Binder design against a hotdog fold thioesterase

The target was a hotdog fold thioesterase from Rhodospirillales, possibly one domain of a longer protein. The site lay across several of its β-strands and adjoining loops, extending to a helix near the N-terminus.

Target sequence: MSETTSATNEAQRVAAWMVERDRLVQSLGITLDNIGDGFATARMRVNETMLNSFAMGHGGALFAVADAAFSYACNAGNRKSVAVHCTIDYLAATEEGDRLTAIAQLTARTGRNAIFDVPVTNEQGVTVVLFRGVARQIGGSVLPECGEK

The starting design was a three-helix minibinder of 72 residues: SEERRRRLKEQLRRAIEEHQEVSSDPRNRELYRKAKKGELTKAEEKEFKRFGRRGQELLDRIDELMQEINAA

All structures and effects were computed, and none was measured by experiment. Below, replaced residues belong to the binder, and the residues they touch belong to the target unless stated otherwise. The starting design served as the initial running best.

Variant 1 changed serine 23 to histidine in helix 1. The serine packed against Val126 and Thr127 and hydrogen-bonded to Thr127, including backbone to backbone. As far as binding the target goes, the replacement was predicted to be severely detrimental. No reliable complex emerged, probably because an imidazole ring could not fit where the two backbones came so close.

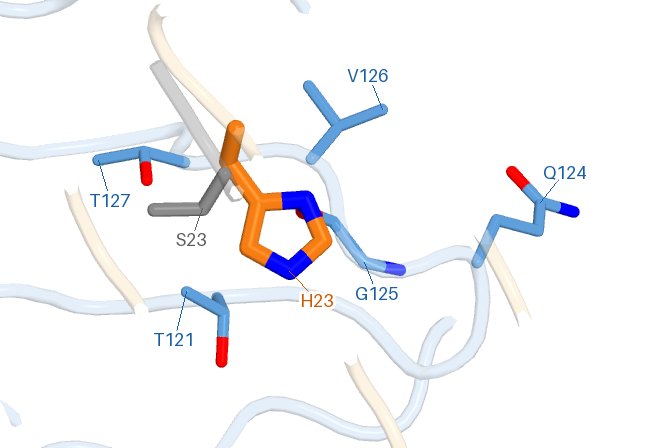
Serine 23 to histidine near target Val126 and Thr127, with the old side chain gray, the new one orange and target residues blue. Here and below, any dashes link polar atoms that lie close in one sampled model; some don't hold up in repeat predictions, and the text doesn't count them.

Variant 2 changed leucine 12 to histidine, also in helix 1, where the leucine rested against Phe39. The replacement, compared with the running best, was predicted to reduce affinity sharply. The binder's placement became uncertain, suggesting that a polar ring was a poor substitute for an aliphatic group on this aromatic surface.

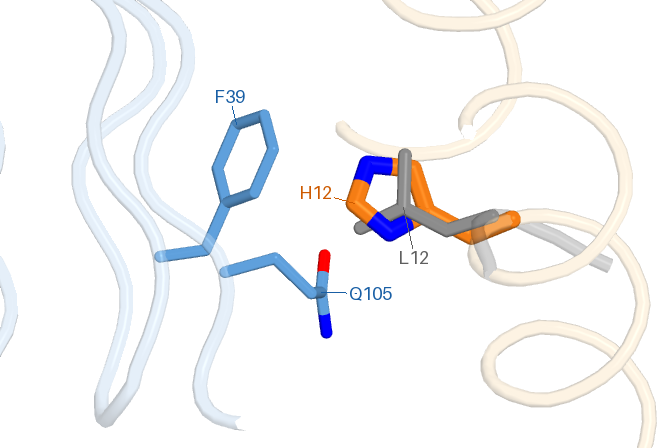
Leucine 12 to histidine beside target Phe39 and Gln105.

Variant 3 changed leucine 12 to glutamine and alanine 72 to asparagine. The leucine touched Phe39, while the terminal alanine had no lasting contact. This variant was expected to bind far more weakly than the running best. It also lacked a dependable binding mode, and a polar group against Phe39 was again the likelier cause.

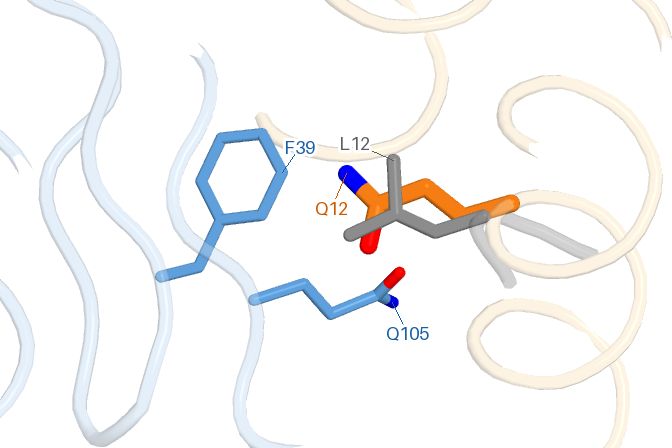
Leucine 12 to glutamine beside target Phe39 and Gln105.

Variant 4 changed asparagine 28 to methionine in helix 2. The asparagine only grazed Gly125 and Val126. For binding, the replacement was predicted to be beneficial, and it became the running best. Methionine packed against both residues, although the binder's Ser23 lost its packing on Thr127. The longer, nonpolar side chain probably covered this loop better than the short amide had.

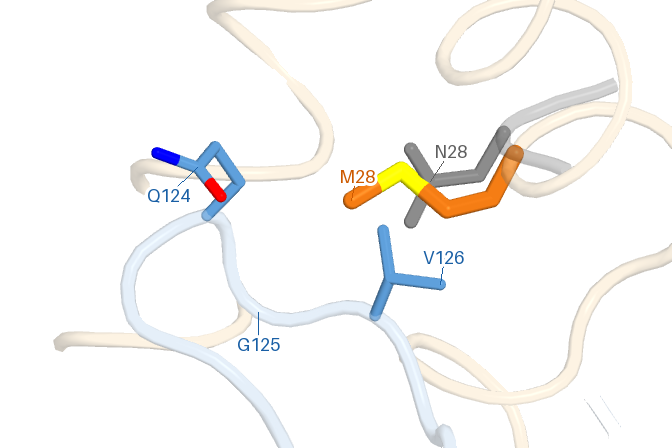
Asparagine 28 to methionine beside target Gln124, Gly125 and Val126.

Variant 5 changed histidine 19 to tyrosine and methionine 66 to aspartate. The histidine, in helix 1, lay against Thr121, and the methionine, in helix 3, against Asn34 and Phe39. The pair was predicted to reduce affinity greatly. The complex could not be modelled with confidence. Burying a carboxylate beside Phe39 was a plausible cause, though neither replacement was tried alone.

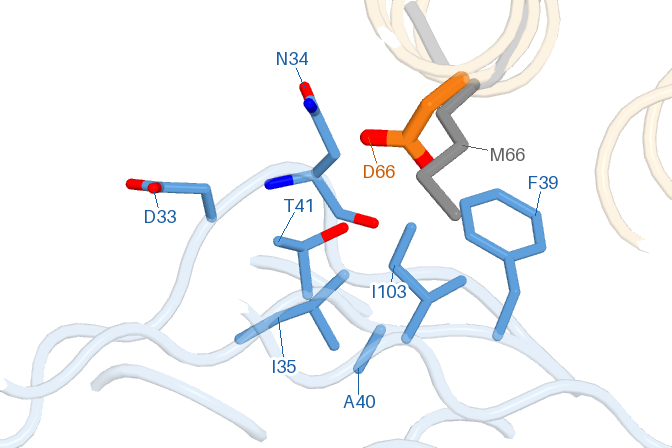
Methionine 66 to aspartate, overlaid on the earlier design's pose, near target Asn34 and Phe39.

Variant 6 changed serine 23 to valine, methionine 66 to proline, glutamine 67 to arginine and asparagine 70 to histidine. Ser23 bonded to Thr127, Met66 packed on Asn34 and Phe39, Gln67 brushed Asn34, and Asn70 bonded to the Ile35 backbone. Much weaker binding than the running best was expected. No credible arrangement remained. Valine removed the serine hydroxyl and proline could have distorted helix 3, but the effects could not be separated.

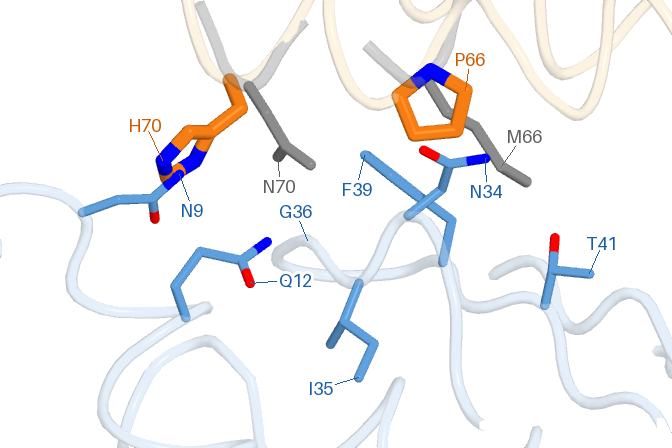
Asparagine 70 to histidine and methionine 66 to proline, overlaid on the earlier design's pose, near target Asn34, Ile35 and Phe39.

Variant 7 changed glutamine 20 to isoleucine and arginine 29 to serine. The glutamine, in helix 1, packed on Pro119 and bonded to Thr127, while the arginine, in helix 2, just reached Leu91. The combination was predicted to be highly detrimental to binding. Isoleucine touched Pro119 and Leu130, and serine had no steady partner. Helix 1 gained contacts with Gln105 and Pro119, but the binder's Ser24 lost a bond to Thr127 and its Phe48 left Gln124. These mixed changes did not readily explain so large a drop.

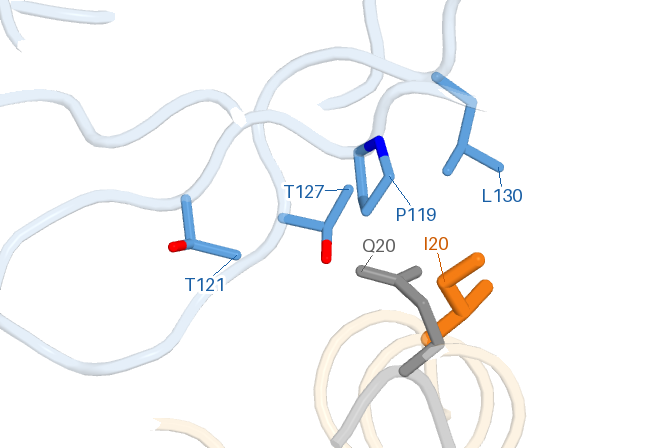
Glutamine 20 to isoleucine among target Pro119, Thr127 and Leu130.

Variant 8 changed arginine 29 to lysine and tyrosine 32 to glutamine, both in helix 2. The arginine skimmed Leu91, while the tyrosine bonded to Asn122 and packed on Val126. Compared with the running best, the pair was predicted to reduce affinity. Lysine lightly touched Leu91, Val126 and Thr127. Glutamine kept the Val126 contact but not the Asn122 bond, so losing the tyrosine's reach may have been the main cost.

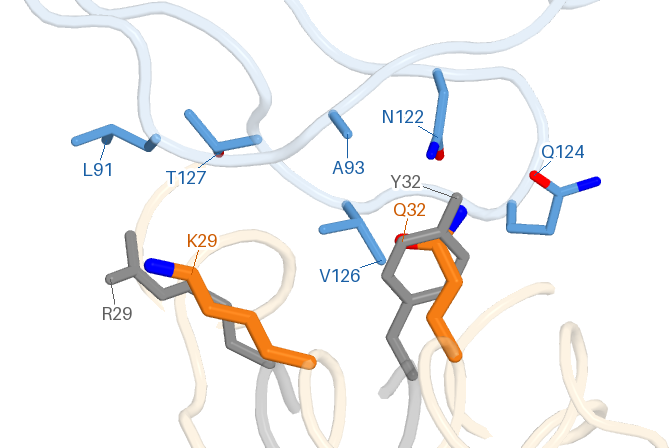
Tyrosine 32 to glutamine and arginine 29 to lysine near target Leu91, Asn122 and Val126.

Variant 9 changed histidine 19, arginine 29 and arginine 33 to tyrosine, and glycine 52 to glutamine. His19 packed on Thr121, Arg29 grazed Leu91, Arg33 had no steady contact, and Gly52, in helix 3, brushed Gln124. The variant was expected to bind more strongly than the running best, and all four replacements were carried forward. Tyr19 added a hydrogen bond to Thr121, Tyr29 packed on Val126 and bonded to the Thr127 backbone, and Tyr33 skimmed Leu91, Ala92 and Ala93. Gln52 bonded to the backbone of Gln124, which the binder's Phe48 no longer packed against. The new bonds probably helped collectively. Tyr19's presence here also pointed to Asp66 as the trouble in variant 5.

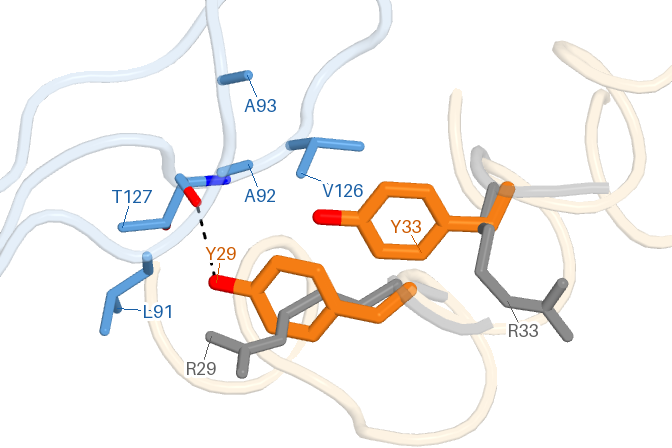
Arginines 29 and 33 to tyrosine near target Leu91, Ala92, Ala93, Val126 and Thr127.

Variant 10 changed leucine 12 to methionine, arginine 13 to proline, tyrosine 29 to alanine and glutamine 52 to lysine. Leu12 packed on Phe39 and Gln105, Arg13 on Gln105, and Tyr29 on Val126, while Tyr29 and Gln52 bonded to the Thr127 and Gln124 backbones, respectively. The set was predicted to be detrimental to binding. Methionine kept leucine's contacts, proline and alanine had no stable partners, and lysine merely packed on Gln124. The binder's Ser23 gained a bond to Thr127 but left Val126. The lost bonds at 29 and 52, or a proline within helix 1, could have been responsible.

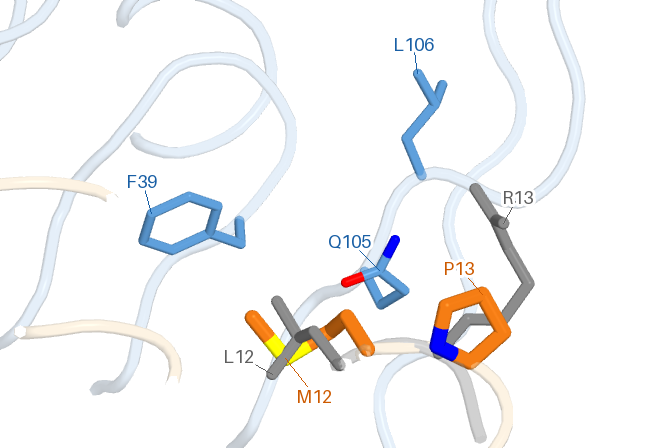
Leucine 12 to methionine and arginine 13 to proline near target Phe39, Gln105 and Leu106.

Variant 11 changed lysine 9 to arginine in helix 1, where the lysine bonded to the Asp37 backbone. The replacement was predicted to preserve affinity and was not retained. Arginine made the same bond, suggesting that either long, basic side chain served.

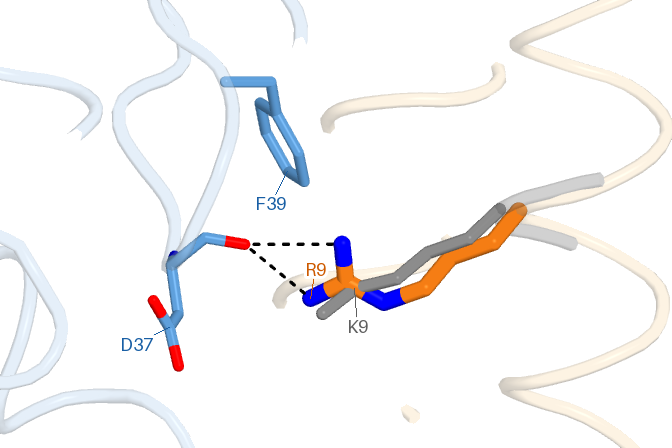
Lysine 9 to arginine beside target Asp37 and Phe39.

Variant 12 changed glutamine 20 to valine and aspartate 63 to leucine. The glutamine lay against Pro119, and the aspartate, in helix 3, bonded to Asn34. Stronger binding was expected, and this variant became the running best. Valine kept the Pro119 contact, while leucine lightly touched Asn34, Thr41 and Arg43. With no new firm contact, the gain was not well explained, though burying fewer polar groups may have helped.

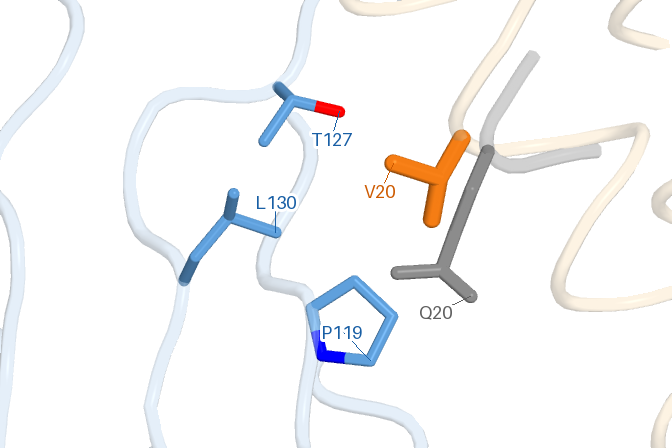
Glutamine 20 to valine among target Pro119, Thr127 and Leu130.

Variant 13 changed lysine 9 to isoleucine and leucine 63 to methionine. The lysine bonded to the Asp37 backbone, and the leucine grazed Asn34, Thr41 and Arg43. For binding, the pair was predicted to be neutral, and the running best stood. Isoleucine gave up the bond and brushed Gln105, while methionine packed on Thr41 and Ile103. Either both changes mattered little or they offset each other.

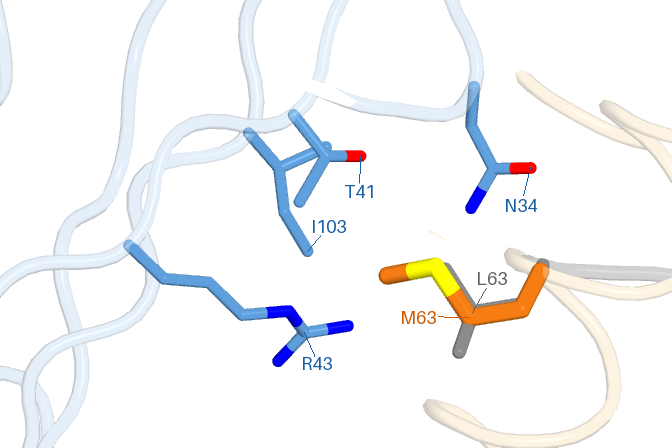
Leucine 63 to methionine near target Asn34, Thr41, Arg43 and Ile103.

Variant 14 changed tyrosine 33 to serine, glutamine 52 to proline, leucine 63 to methionine and alanine 72 to serine. Gln52 hydrogen-bonded to Gln124, while Tyr33 skimmed Ala92 and Ala93, Leu63 skimmed Asn34, Thr41 and Arg43, and Ala72 skimmed Thr5. The set was predicted to reduce affinity sharply. Neither serine held a contact, proline only grazed Gln124, and methionine packed as in variant 13. The binder's Tyr29 gained Leu91 and Ala92, while its Leu12 lost Gln105. Proline was the likeliest cause, since it removed the Gln124 bonds and could have bent helix 3.

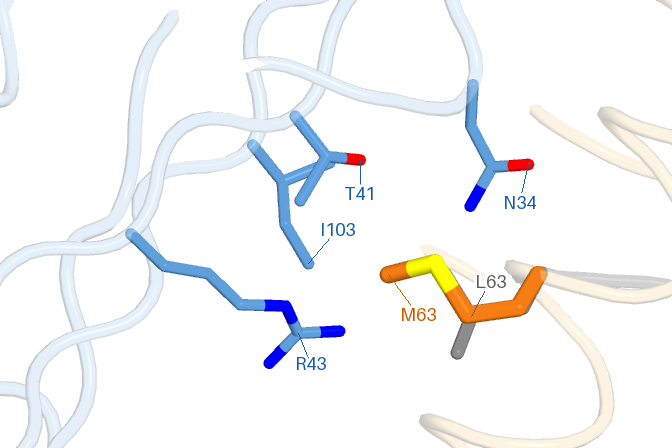
Leucine 63 to methionine, shown with target Asn34, Thr41, Arg43 and Ile103.

Variant 15 changed serine 23 to tyrosine and methionine 66 to leucine. The serine packed on Val126 and bonded to Thr127, and the methionine lay against Asn34 and Phe39. This variant was expected to bind far more weakly than the running best. Its placement was unreliable. Crowding at position 23 could have sufficed, as in variant 1, leaving leucine's effect unknown.

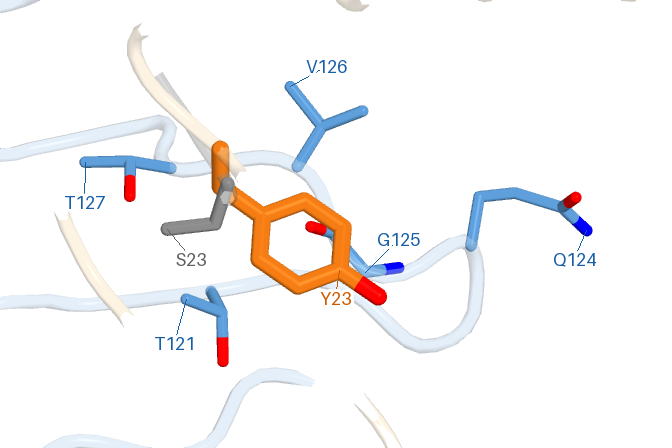
Serine 23 to tyrosine, overlaid on the earlier design's pose, near target Val126 and Thr127.

Variant 16 changed serine 23 to leucine and asparagine 70 to arginine. Ser23 engaged Val126 and Thr127, while Asn70 packed on Thr8 and Phe39 and bonded to Thr8 and the Ile35 backbone. The pair was predicted to be severely detrimental to binding. No trustworthy complex formed, perhaps because both replacements put larger groups into close-fitting, hydrogen-bonded positions.

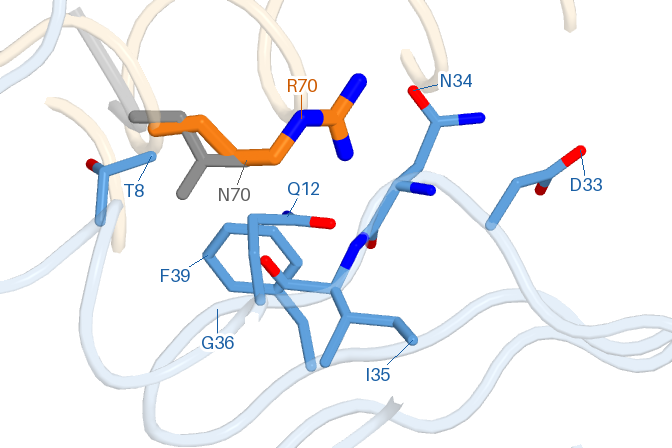
Asparagine 70 to arginine, overlaid on the earlier design's pose, near target Thr8, Ile35 and Phe39.

Variant 17 changed arginine 5 to tyrosine, serine 23 to tryptophan, tyrosine 29 to isoleucine and asparagine 70 to histidine. Arg5, in helix 1, brushed Thr5, Ala7 and Thr8. Ser23 and Tyr29 both engaged Val126 and Thr127, and Asn70 contacted Thr8, Ile35 and Phe39. Together the replacements were predicted to reduce affinity greatly. The binding mode was again unresolved, and tryptophan's bulk at position 23 may have masked the other effects.

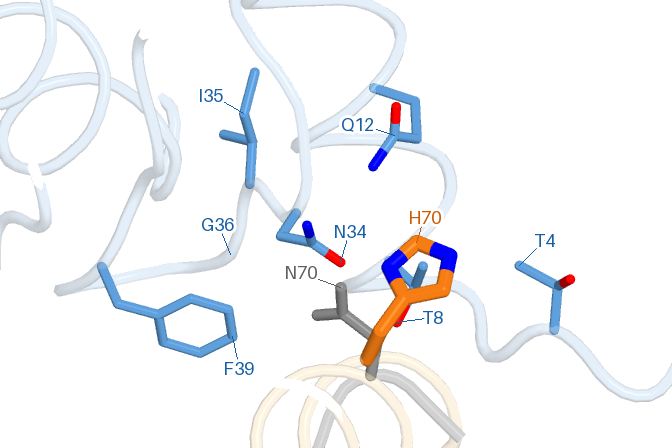
Asparagine 70 to histidine, overlaid on the earlier design's pose, among target Thr8, Asn34, Ile35 and Phe39.

Variant 18 changed leucine 59 to methionine in helix 3, where the leucine just reached Ile103. Binding was expected to be on par with the running best, which was kept. Methionine packed on Ile103, and the backbone of the binder's Ala72 gained a bond to Thr4, but these additions apparently mattered little.

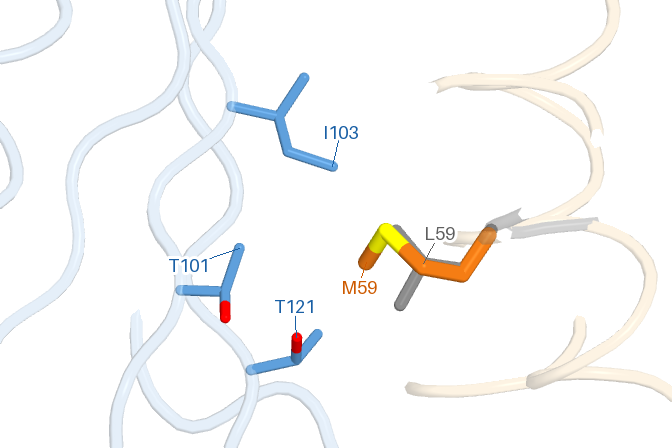
Leucine 59 to methionine near target Thr101, Ile103 and Thr121.

Variant 19 changed tyrosine 32 to asparagine and asparagine 70 to glutamine. Tyr32 bonded to Asn122 and packed on Gln124 and Val126, while Asn70 contacted Thr8, Ile35 and Phe39. The pair was predicted to be detrimental to binding. Gln70 kept the bonds to Thr8 and Ile35 and packed on Asn34 and Phe39, whereas Asn32 retained only Val126. The binder's Lys9 and Tyr29 gained contacts with Gln105 and Ala92, respectively. As in variant 8, losing the tyrosine was the likelier cause.

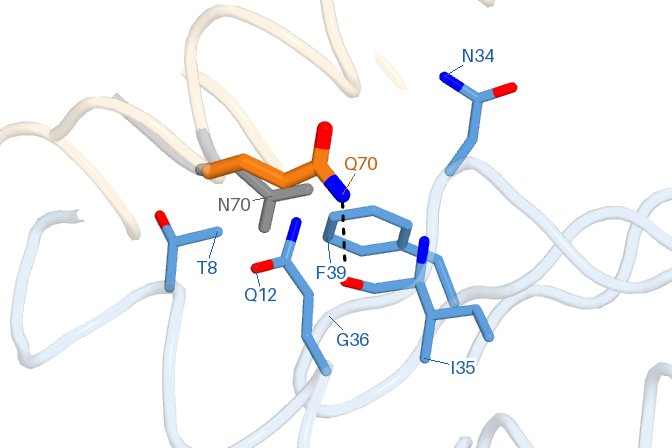
Asparagine 70 to glutamine among target Thr8, Asn34, Ile35 and Phe39.

The best design overall was variant 12, which also carried the replacements from variants 4 and 9. Its interface was modelled with confidence, and it was predicted to bind far better than the starting design.

Final sequence: SEERRRRLKEQLRRAIEEYVEVSSDPRMYELYYKAKKGELTKAEEKEFKRFQRRGQELLDRILELMQEINAA

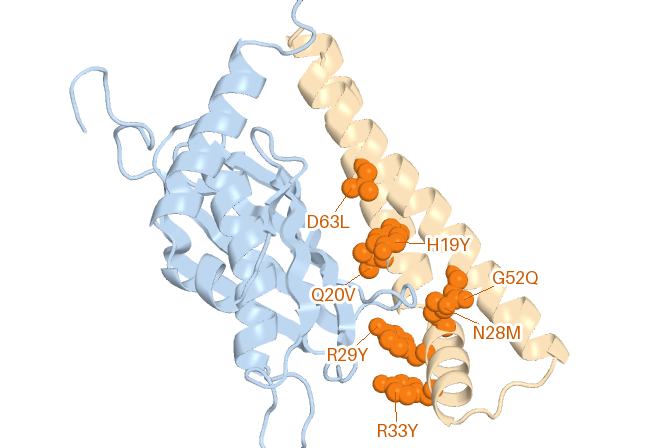
The final complex, with the target pale blue, the binder pale orange and side chains that differ from the start as orange spheres.

The predictions favored a binder that held two regions of this target. Along target Asn122 to Thr127, they favored a small serine at binder position 23, methionine at 28 for packing, and tyrosine at 32 to reach Asn122. Tyrosines at 19 and 29 and glutamine at 52 supplied further hydrogen bonds to Thr121, Thr127 and Gln124, though their benefit was seen only as a group. Around target Phe39 and Ile103, the favored surface was nonpolar, formed by the binder's Leu12, Ile16, Ile62, Met66 and Ile69, with an amide at 70 bonding to the Ile35 backbone. Valine at 20 and leucine at 63 were favored as a pair, while positions 9 and 59 tolerated conservative replacements. The predictions argued against anything larger than serine at 23, polar residues at 12 and shorter side chains at 32, and less directly against a charge at 66 or proline within the helices.